# A helical minibinder on the strands and loops of a TfoX domain

A tyrosine on one of the target's strands is the landmark of this site, with side chains from two binder helices gathered around its ring. The target is a TfoX N-terminal domain-containing protein from Rhodospirillales.

Target sequence: MAVSKDYLDWLCERLEPLGPITPRRMFSGAGLFIDGAMFGIVLNDTLYWKSDALTAAQFDAADCAPFSYQKKTGTTIVAALRKCPDEAFDEDDLLLDWARLGLEAGRRAALKKAARKARTKKPSAKASRAKKVKTKP

Starting binder, 81 residues: DENYYSIDEQLAEMLLFILGVLLESEELDEEEAKSLFEIIDDVEELMRQNGASSRLVRRLREHRRELIRQYREARRRRRRQ

That tyrosine is Tyr69. The binder's first helix runs past it and across a hydrophobic surface that includes the target's Met26, Ile41, Leu43 and Phe67. Acidic side chains on the following loop and the second helix meet target Lys50 and Lys71, while the third helix approaches target Lys113 and Arg116.

All structures and outcomes here are computed predictions, with no bench measurement behind them. Each variant is made from, and compared with, the best design so far, which I call the template.

## Around the target's basic helix

The first variant changes Leu23 to Met, late in the binder's first helix, where the leucine has a backbone hydrogen bond with target Lys113. The modelled interaction is about the same, and the template stays. Met23 has no steady target contact, which suggests that this bond is dispensable.

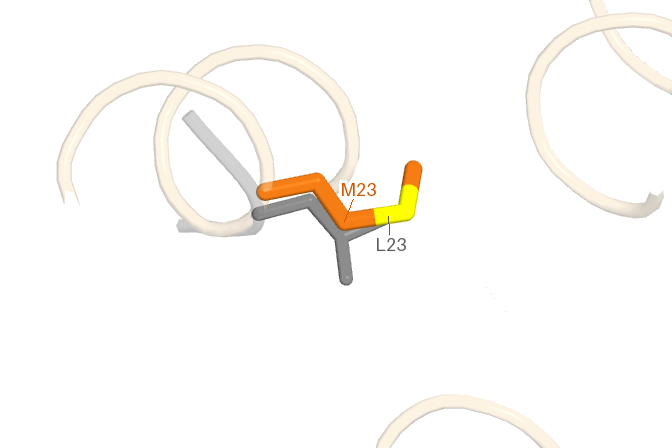
Leu23 to Met, with the old side chain gray and the new one orange; target residues, blue in close-ups, are too distant to appear here. The close-ups each come from a single predicted structure, whose polar contacts are dashed; the text goes by what most predictions agree on, which may be fewer bonds.

On the third helix, Gln70 to Glu replaces a side chain that only grazes target Lys113 and Arg116. This is expected to hurt. Glu70 forms salt bridges with both, but binder Asp42 stops packing against target Lys71. Exposed ion pairs may gain too little to offset a disturbance elsewhere.

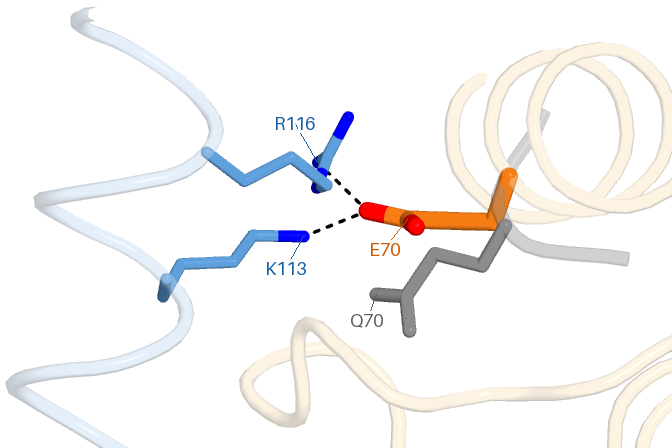
Gln70 to Glu beside target Lys113 and Arg116.

## The hydrophobic face of the first helix

Leu11 to Asn alters a binder residue that rests against target Tyr69. The modelled interaction gets much weaker, and the binder can no longer be placed with confidence. Asparagine is similar in size but polar, so the likely loss is the nonpolar cover that leucine gives the ring.

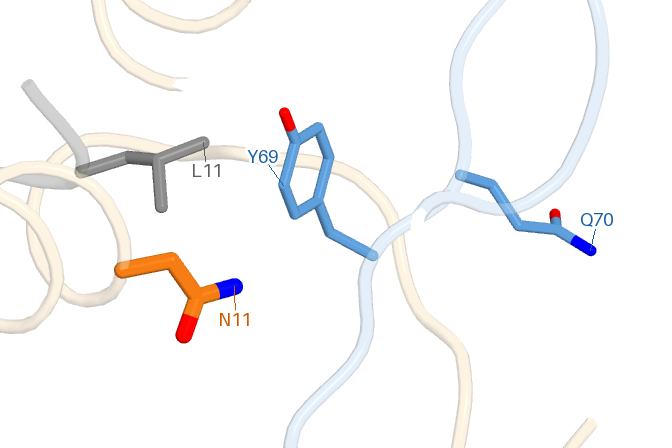
Leu11 to Asn with target Tyr69 and Gln70.

Next come Phe17 to Gly and Ile18 to Phe together. Phe17 lies against target Met26, Gly29, Ala30, Ile41 and Leu43, and Ile18 against target Leu43, Phe67 and Leu81. The pair is expected to hurt badly, leaving no reliable binding arrangement. Glycine could open a cavity and loosen the helix, while phenylalanine could crowd its neighbours; their effects cannot be separated.

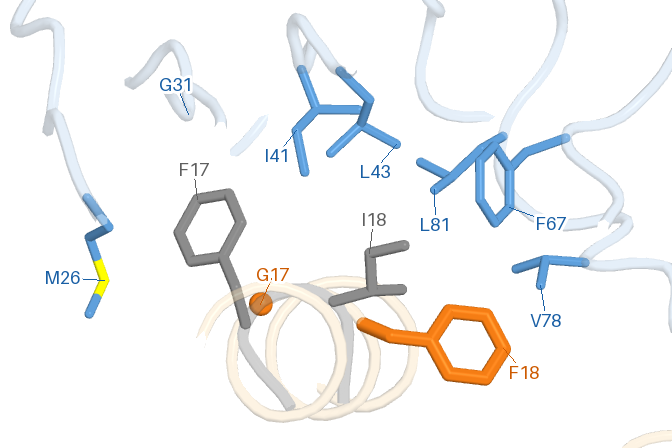
Phe17 to Gly and Ile18 to Phe, laid onto the earlier pose, among target residues including Met26, Ile41, Leu43 and Phe67.

## The polar rim

Leu23 to Ala returns to the binder residue with the backbone bond to target Lys113. The modelled interaction becomes far weaker and the docking uncertain. Since methionine is tolerated without that bond, the position probably needs hydrophobic bulk, perhaps to support the binder's own fold.

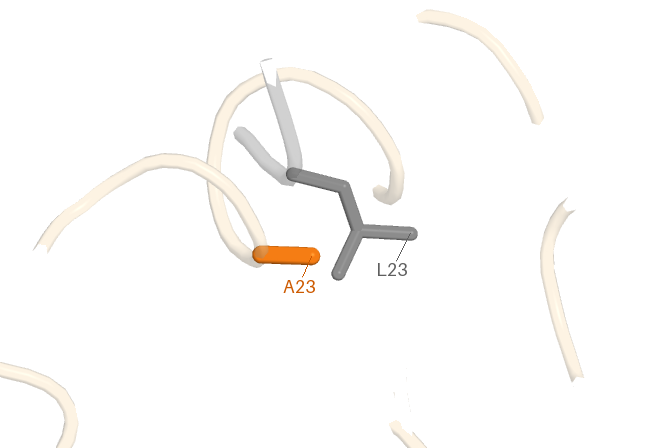
Leu23 to Ala, laid onto the earlier pose, with no target residue near enough to draw.

Another variant combines Glu38 to Ser with Arg69 to His. Binder Glu38 forms a salt bridge with target Lys71 and both hydrogen bonds to and leans on target Thr76; binder Arg69 sits near the like charges of target Lys113 and Arg116. Together they weaken the modelled interaction. His69 leaves the interface, while Ser38 makes just a hydrogen bond to Lys71, and the binder's loop loses packing against target Lys50 and Lys112. These losses plausibly outweigh any relief from repulsion, though neither substitution is tested alone.

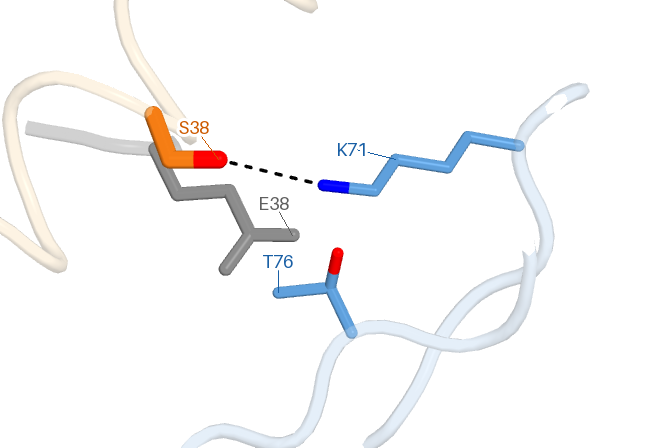
Glu38 to Ser with target Lys71 and Thr76.

At the end of the first helix, Glu24 to Trp changes a residue in only marginal contact with target Arg24 and Lys113. It is expected to hurt greatly, and no trustworthy complex emerges. Either the large ring or the loss of negative charge in basic surroundings could be responsible.

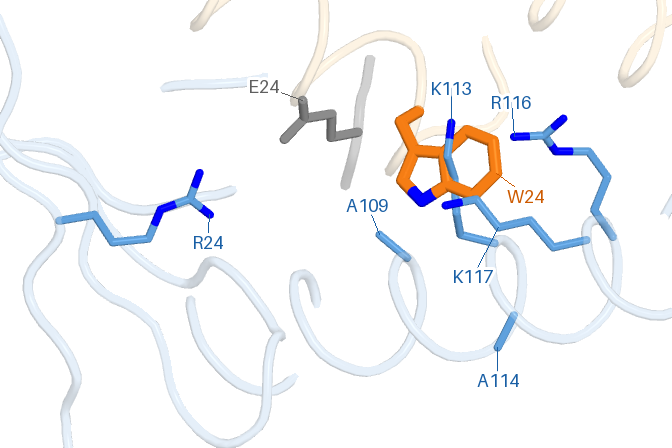
Glu24 to Trp, laid onto the earlier pose, near target residues including Arg24, Lys113 and Arg116.

Glu24 to Gln is then paired with Glu26 to Ala. While Glu24 skims the surface, Glu26 in the binder's loop packs and forms a salt bridge with target Lys50, and has a backbone hydrogen bond with target Lys113. The result is a much weaker modelled interaction with no dependable placement. Removing acids from this basic region is a likely cause, but the blame cannot be divided.

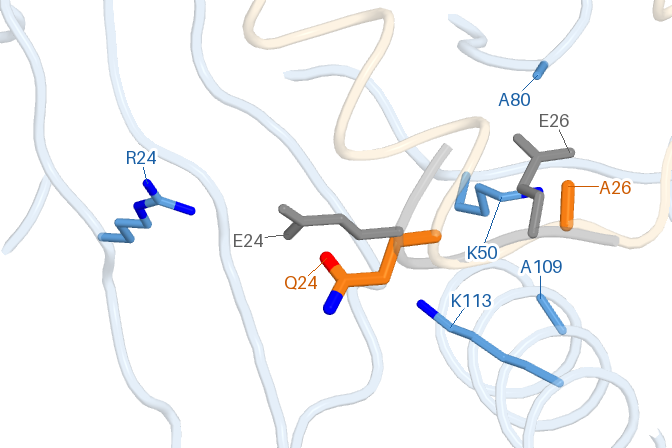
Glu24 to Gln and Glu26 to Ala, with target residues including Arg24, Lys50 and Lys113.

Asp42 to Met falls on the second helix. The aspartate hydrogen bonds to target Tyr69 and Thr76, lies against Tyr69 and Lys71, and pairs with that lysine's charge. The modelled interaction weakens sharply, and the binder's position becomes unclear. Methionine offers packing but presumably cannot replace this polar network.

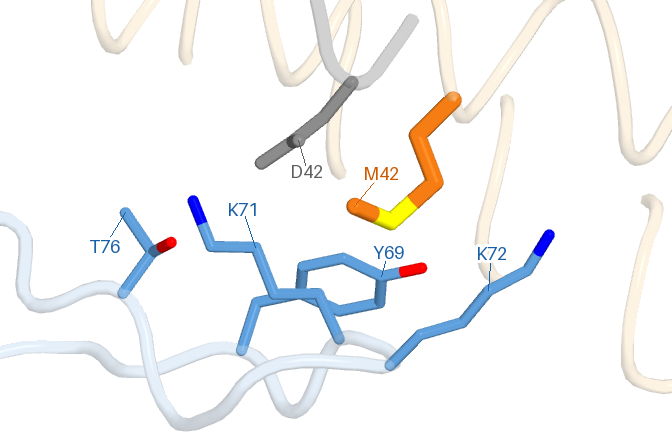
Asp42 to Met among target Tyr69, Lys71, Lys72 and Thr76.

Glu24 to Leu revisits the binder's light contact with target Arg24 and Lys113. This too is expected to hurt severely, with no convincing pose. Leucine is far smaller than tryptophan, so bulk alone is a poor explanation. Every variant at this position removes the acid, which points to charge as the common factor.

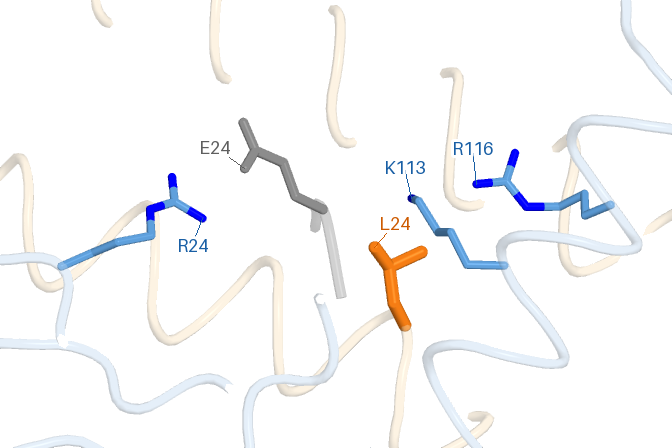
Glu24 to Leu, laid onto the earlier pose, with target Arg24, Lys113 and Arg116.

## Across the strands and their edges

The template is still the starting design when Ala12 to Ile changes a first-helix residue with no steady target contact. The modelled interaction gets stronger, and this variant becomes the template. Ile12 also stays off the target, but binder Glu13 gains a backbone hydrogen bond with target Ser28, and binder Arg69 is no longer close to target Arg116. The effect looks indirect, possibly a small shift in how the helix sits.

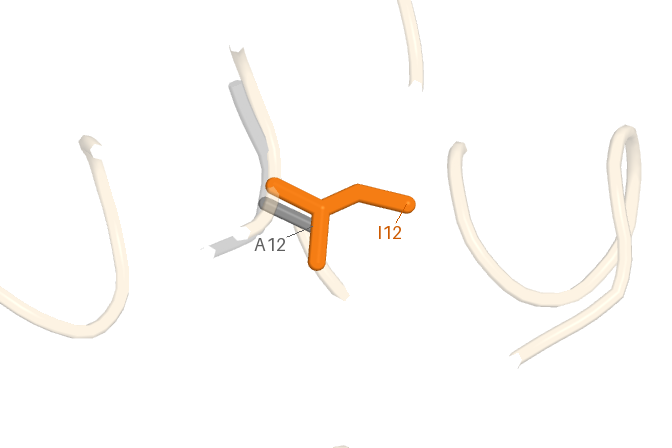
Ala12 to Ile, with no target residue close enough to show.

Gln49 to Glu, on the second helix, replaces a residue that just brushes target Lys72. The substitution is expected to hurt. A salt bridge to Lys72 appears, but the backbone bonds linking binder Glu13 to target Ser28 and binder Leu23 to target Lys113 disappear. As with Glu70, a new peripheral ion pair seems to come at the expense of other contacts.

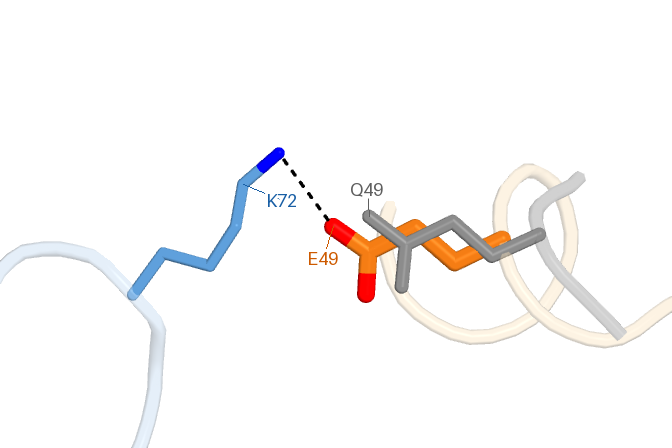
Gln49 to Glu beside target Lys72.

In the template, binder Leu15 nestles against target Phe67 and Tyr69. With Leu15 to Arg, the modelled interaction gets far weaker and the complex is poorly defined. The likely trouble is a strongly hydrated, charged group where leucine fits between aromatic rings.

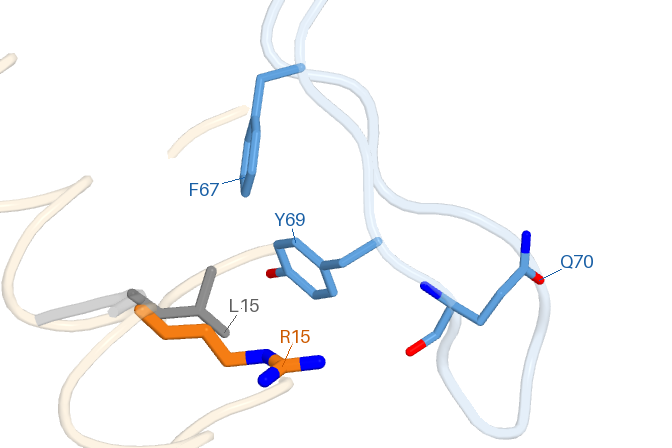
Leu15 to Arg with target Phe67, Tyr69 and Gln70.

Arg59 to Lys changes a third-helix residue that scarcely reaches target Met26. It makes no appreciable difference to the modelled interaction and is not kept. Lysine preserves both the charge and the glancing contact, which probably explains the tolerance.

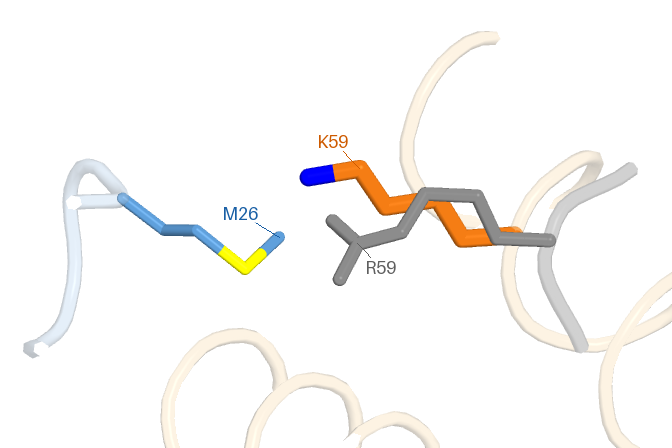
Arg59 to Lys near target Met26.

Asp42 to Glu lengthens the binder acid that engages target Tyr69, Lys71 and Thr76. It is expected to hurt a great deal, and confidence in the docking is lost. The charge is unchanged, so this result and the methionine variant together suggest that the site needs a carboxylate at aspartate's particular reach.

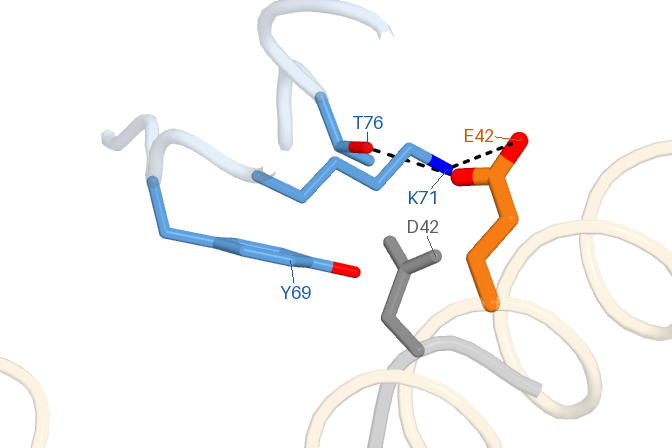
Asp42 to Glu with target Tyr69, Lys71 and Thr76.

Phe17 to Leu, on its own, replaces the binder ring lying over target Met26, Gly29, Ala30, Ile41 and Leu43. This is expected to help, and it joins Ile12 in the template. Leu17 keeps those contacts except Ala30, and binder Leu16, Leu56 and Arg59 now close around target Phe27. The backbone bonds to target Ser28 and Lys113 go, as does the contact of binder Met14 with target Phe67. A smaller side chain that remains hydrophobic may let the binder settle toward the Phe27 loop.

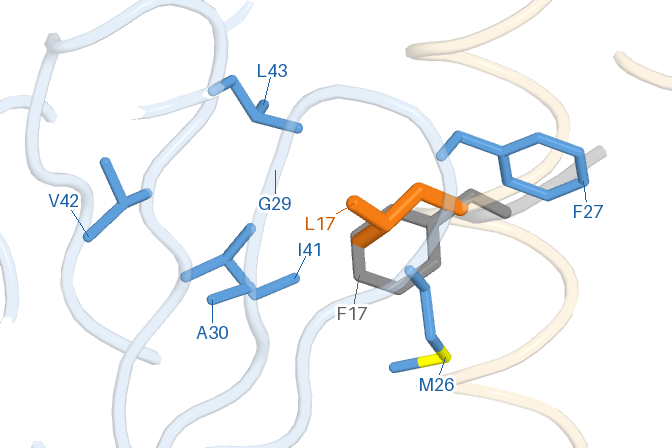
Phe17 to Leu among target residues including Met26, Phe27, Ile41 and Leu43.

## The binder's N-terminus and the flanking loops

Tyr4 to Asn lies near the start of the binder, where the tyrosine has no lasting contact with the target. The modelled interaction is essentially unchanged, so the template keeps Tyr4. Asn4 makes no steady contact either, consistent with a position outside the interface.

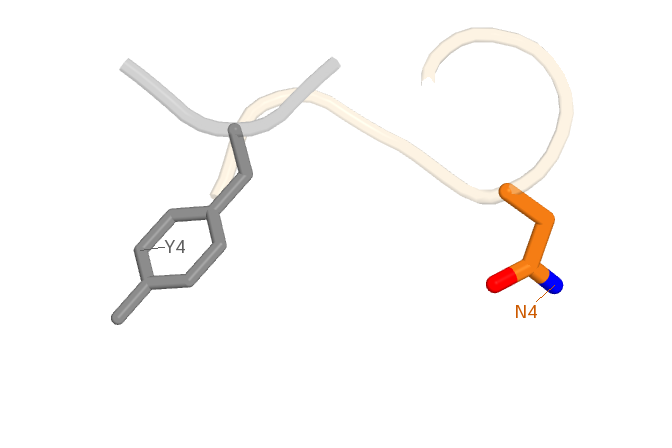
Tyr4 to Asn, with the old binder laid onto the new pose and no target residue within drawing range.

On the third helix, Arg59 to Lys now comes with His63 to Tyr. Arg59 rests on target Phe27, whereas His63 has no steady partner on the target. The modelled interaction strengthens, and both substitutions enter the template. Lys59 and Tyr63 each pack against Phe27, and binder Glu13 gains a hydrogen bond to target Ser28, although binder Asp42 loses its bond to target Thr76. The added aromatic contact is the likelier cause, but the neutral result for Lys59 alone comes from an earlier template, so lysine may contribute here.

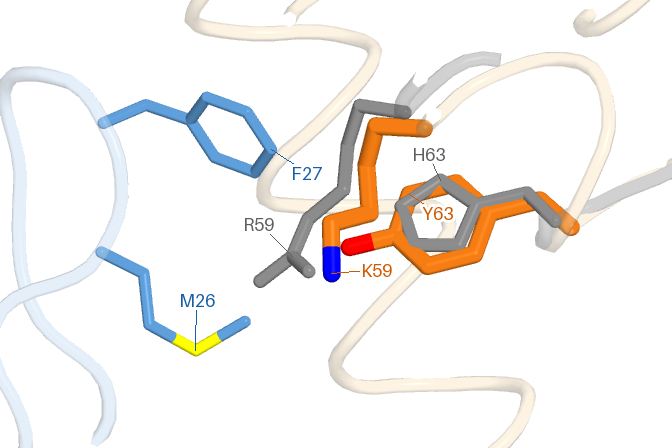
Arg59 to Lys and His63 to Tyr with target Met26 and Phe27.

Glu13 to Arg is combined with Glu27 to Asp. Binder Glu13 touches target Phe27 and hydrogen bonds to target Ser28; binder Glu27 lies along target Lys112, Lys113 and Arg116, forming a salt bridge with the arginine. The modelled interaction holds about level, and neither substitution is kept. Arg13 retains the Phe27 contact without the Ser28 bonds, while Asp27 keeps its partners and adds a backbone bond with Lys112. Binder Leu17 also reaches Phe27, as binder Val21 leaves target Met26. Gains and losses may simply cancel.

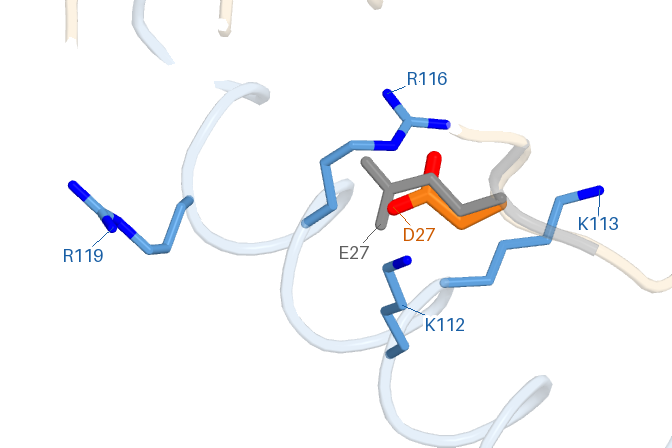
Glu27 to Asp with target Lys112, Lys113, Arg116 and Arg119.

## The interface as a whole

The best design carries Ala12 to Ile, Phe17 to Leu, Arg59 to Lys and His63 to Tyr. Its modelled interaction is much stronger than that of the starting design, and its interface is predicted with confidence.

Final binder: DENYYSIDEQLIEMLLLILGVLLESEELDEEEAKSLFEIIDDVEELMRQNGASSRLVRKLREYRRELIRQYREARRRRRRQ

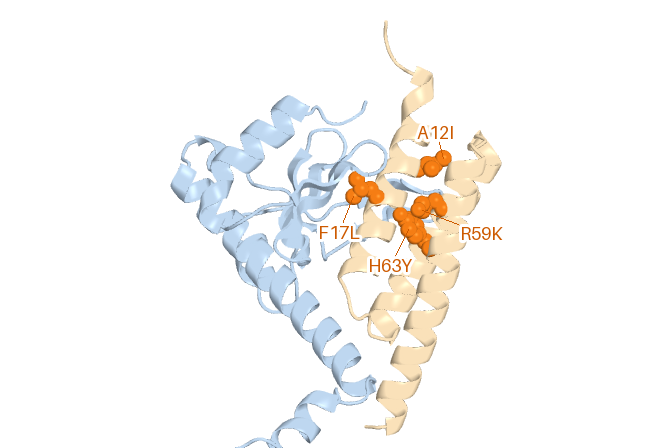
The final complex, with the target pale blue, the binder pale orange and the side chains that differ from the start as orange spheres.

The predictions favor a hydrophobic face on the binder's first helix, with Leu11 and Leu15 against target Tyr69, and Met14, Leu17, Ile18 and Val21 over the surface around target Ile41 and Leu43. Leucine is preferred to phenylalanine at 17, and isoleucine to alanine at 12, apparently for indirect reasons. They also favor enclosing target Phe27 with binder Leu16, Leu56, Lys59 and Tyr63.

Around this core, the favored binder keeps its acids: Asp42 at target Tyr69 and Lys71, Glu24 near target Arg24, and probably Glu26 and Glu38 at target Lys50 and Lys71, though these two are changed only in combinations. Either acid seems acceptable at binder position 27, and position 23 appears to need a sizeable hydrophobic side chain.

The predictions argue against polar or charged residues at binder positions 11 and 15, against stripping acids from the rim, and against lengthening Asp42 even by one carbon. They also disfavor extra glutamates at 49 and 70, where a new salt bridge comes with lost contacts elsewhere and a weaker modelled interaction.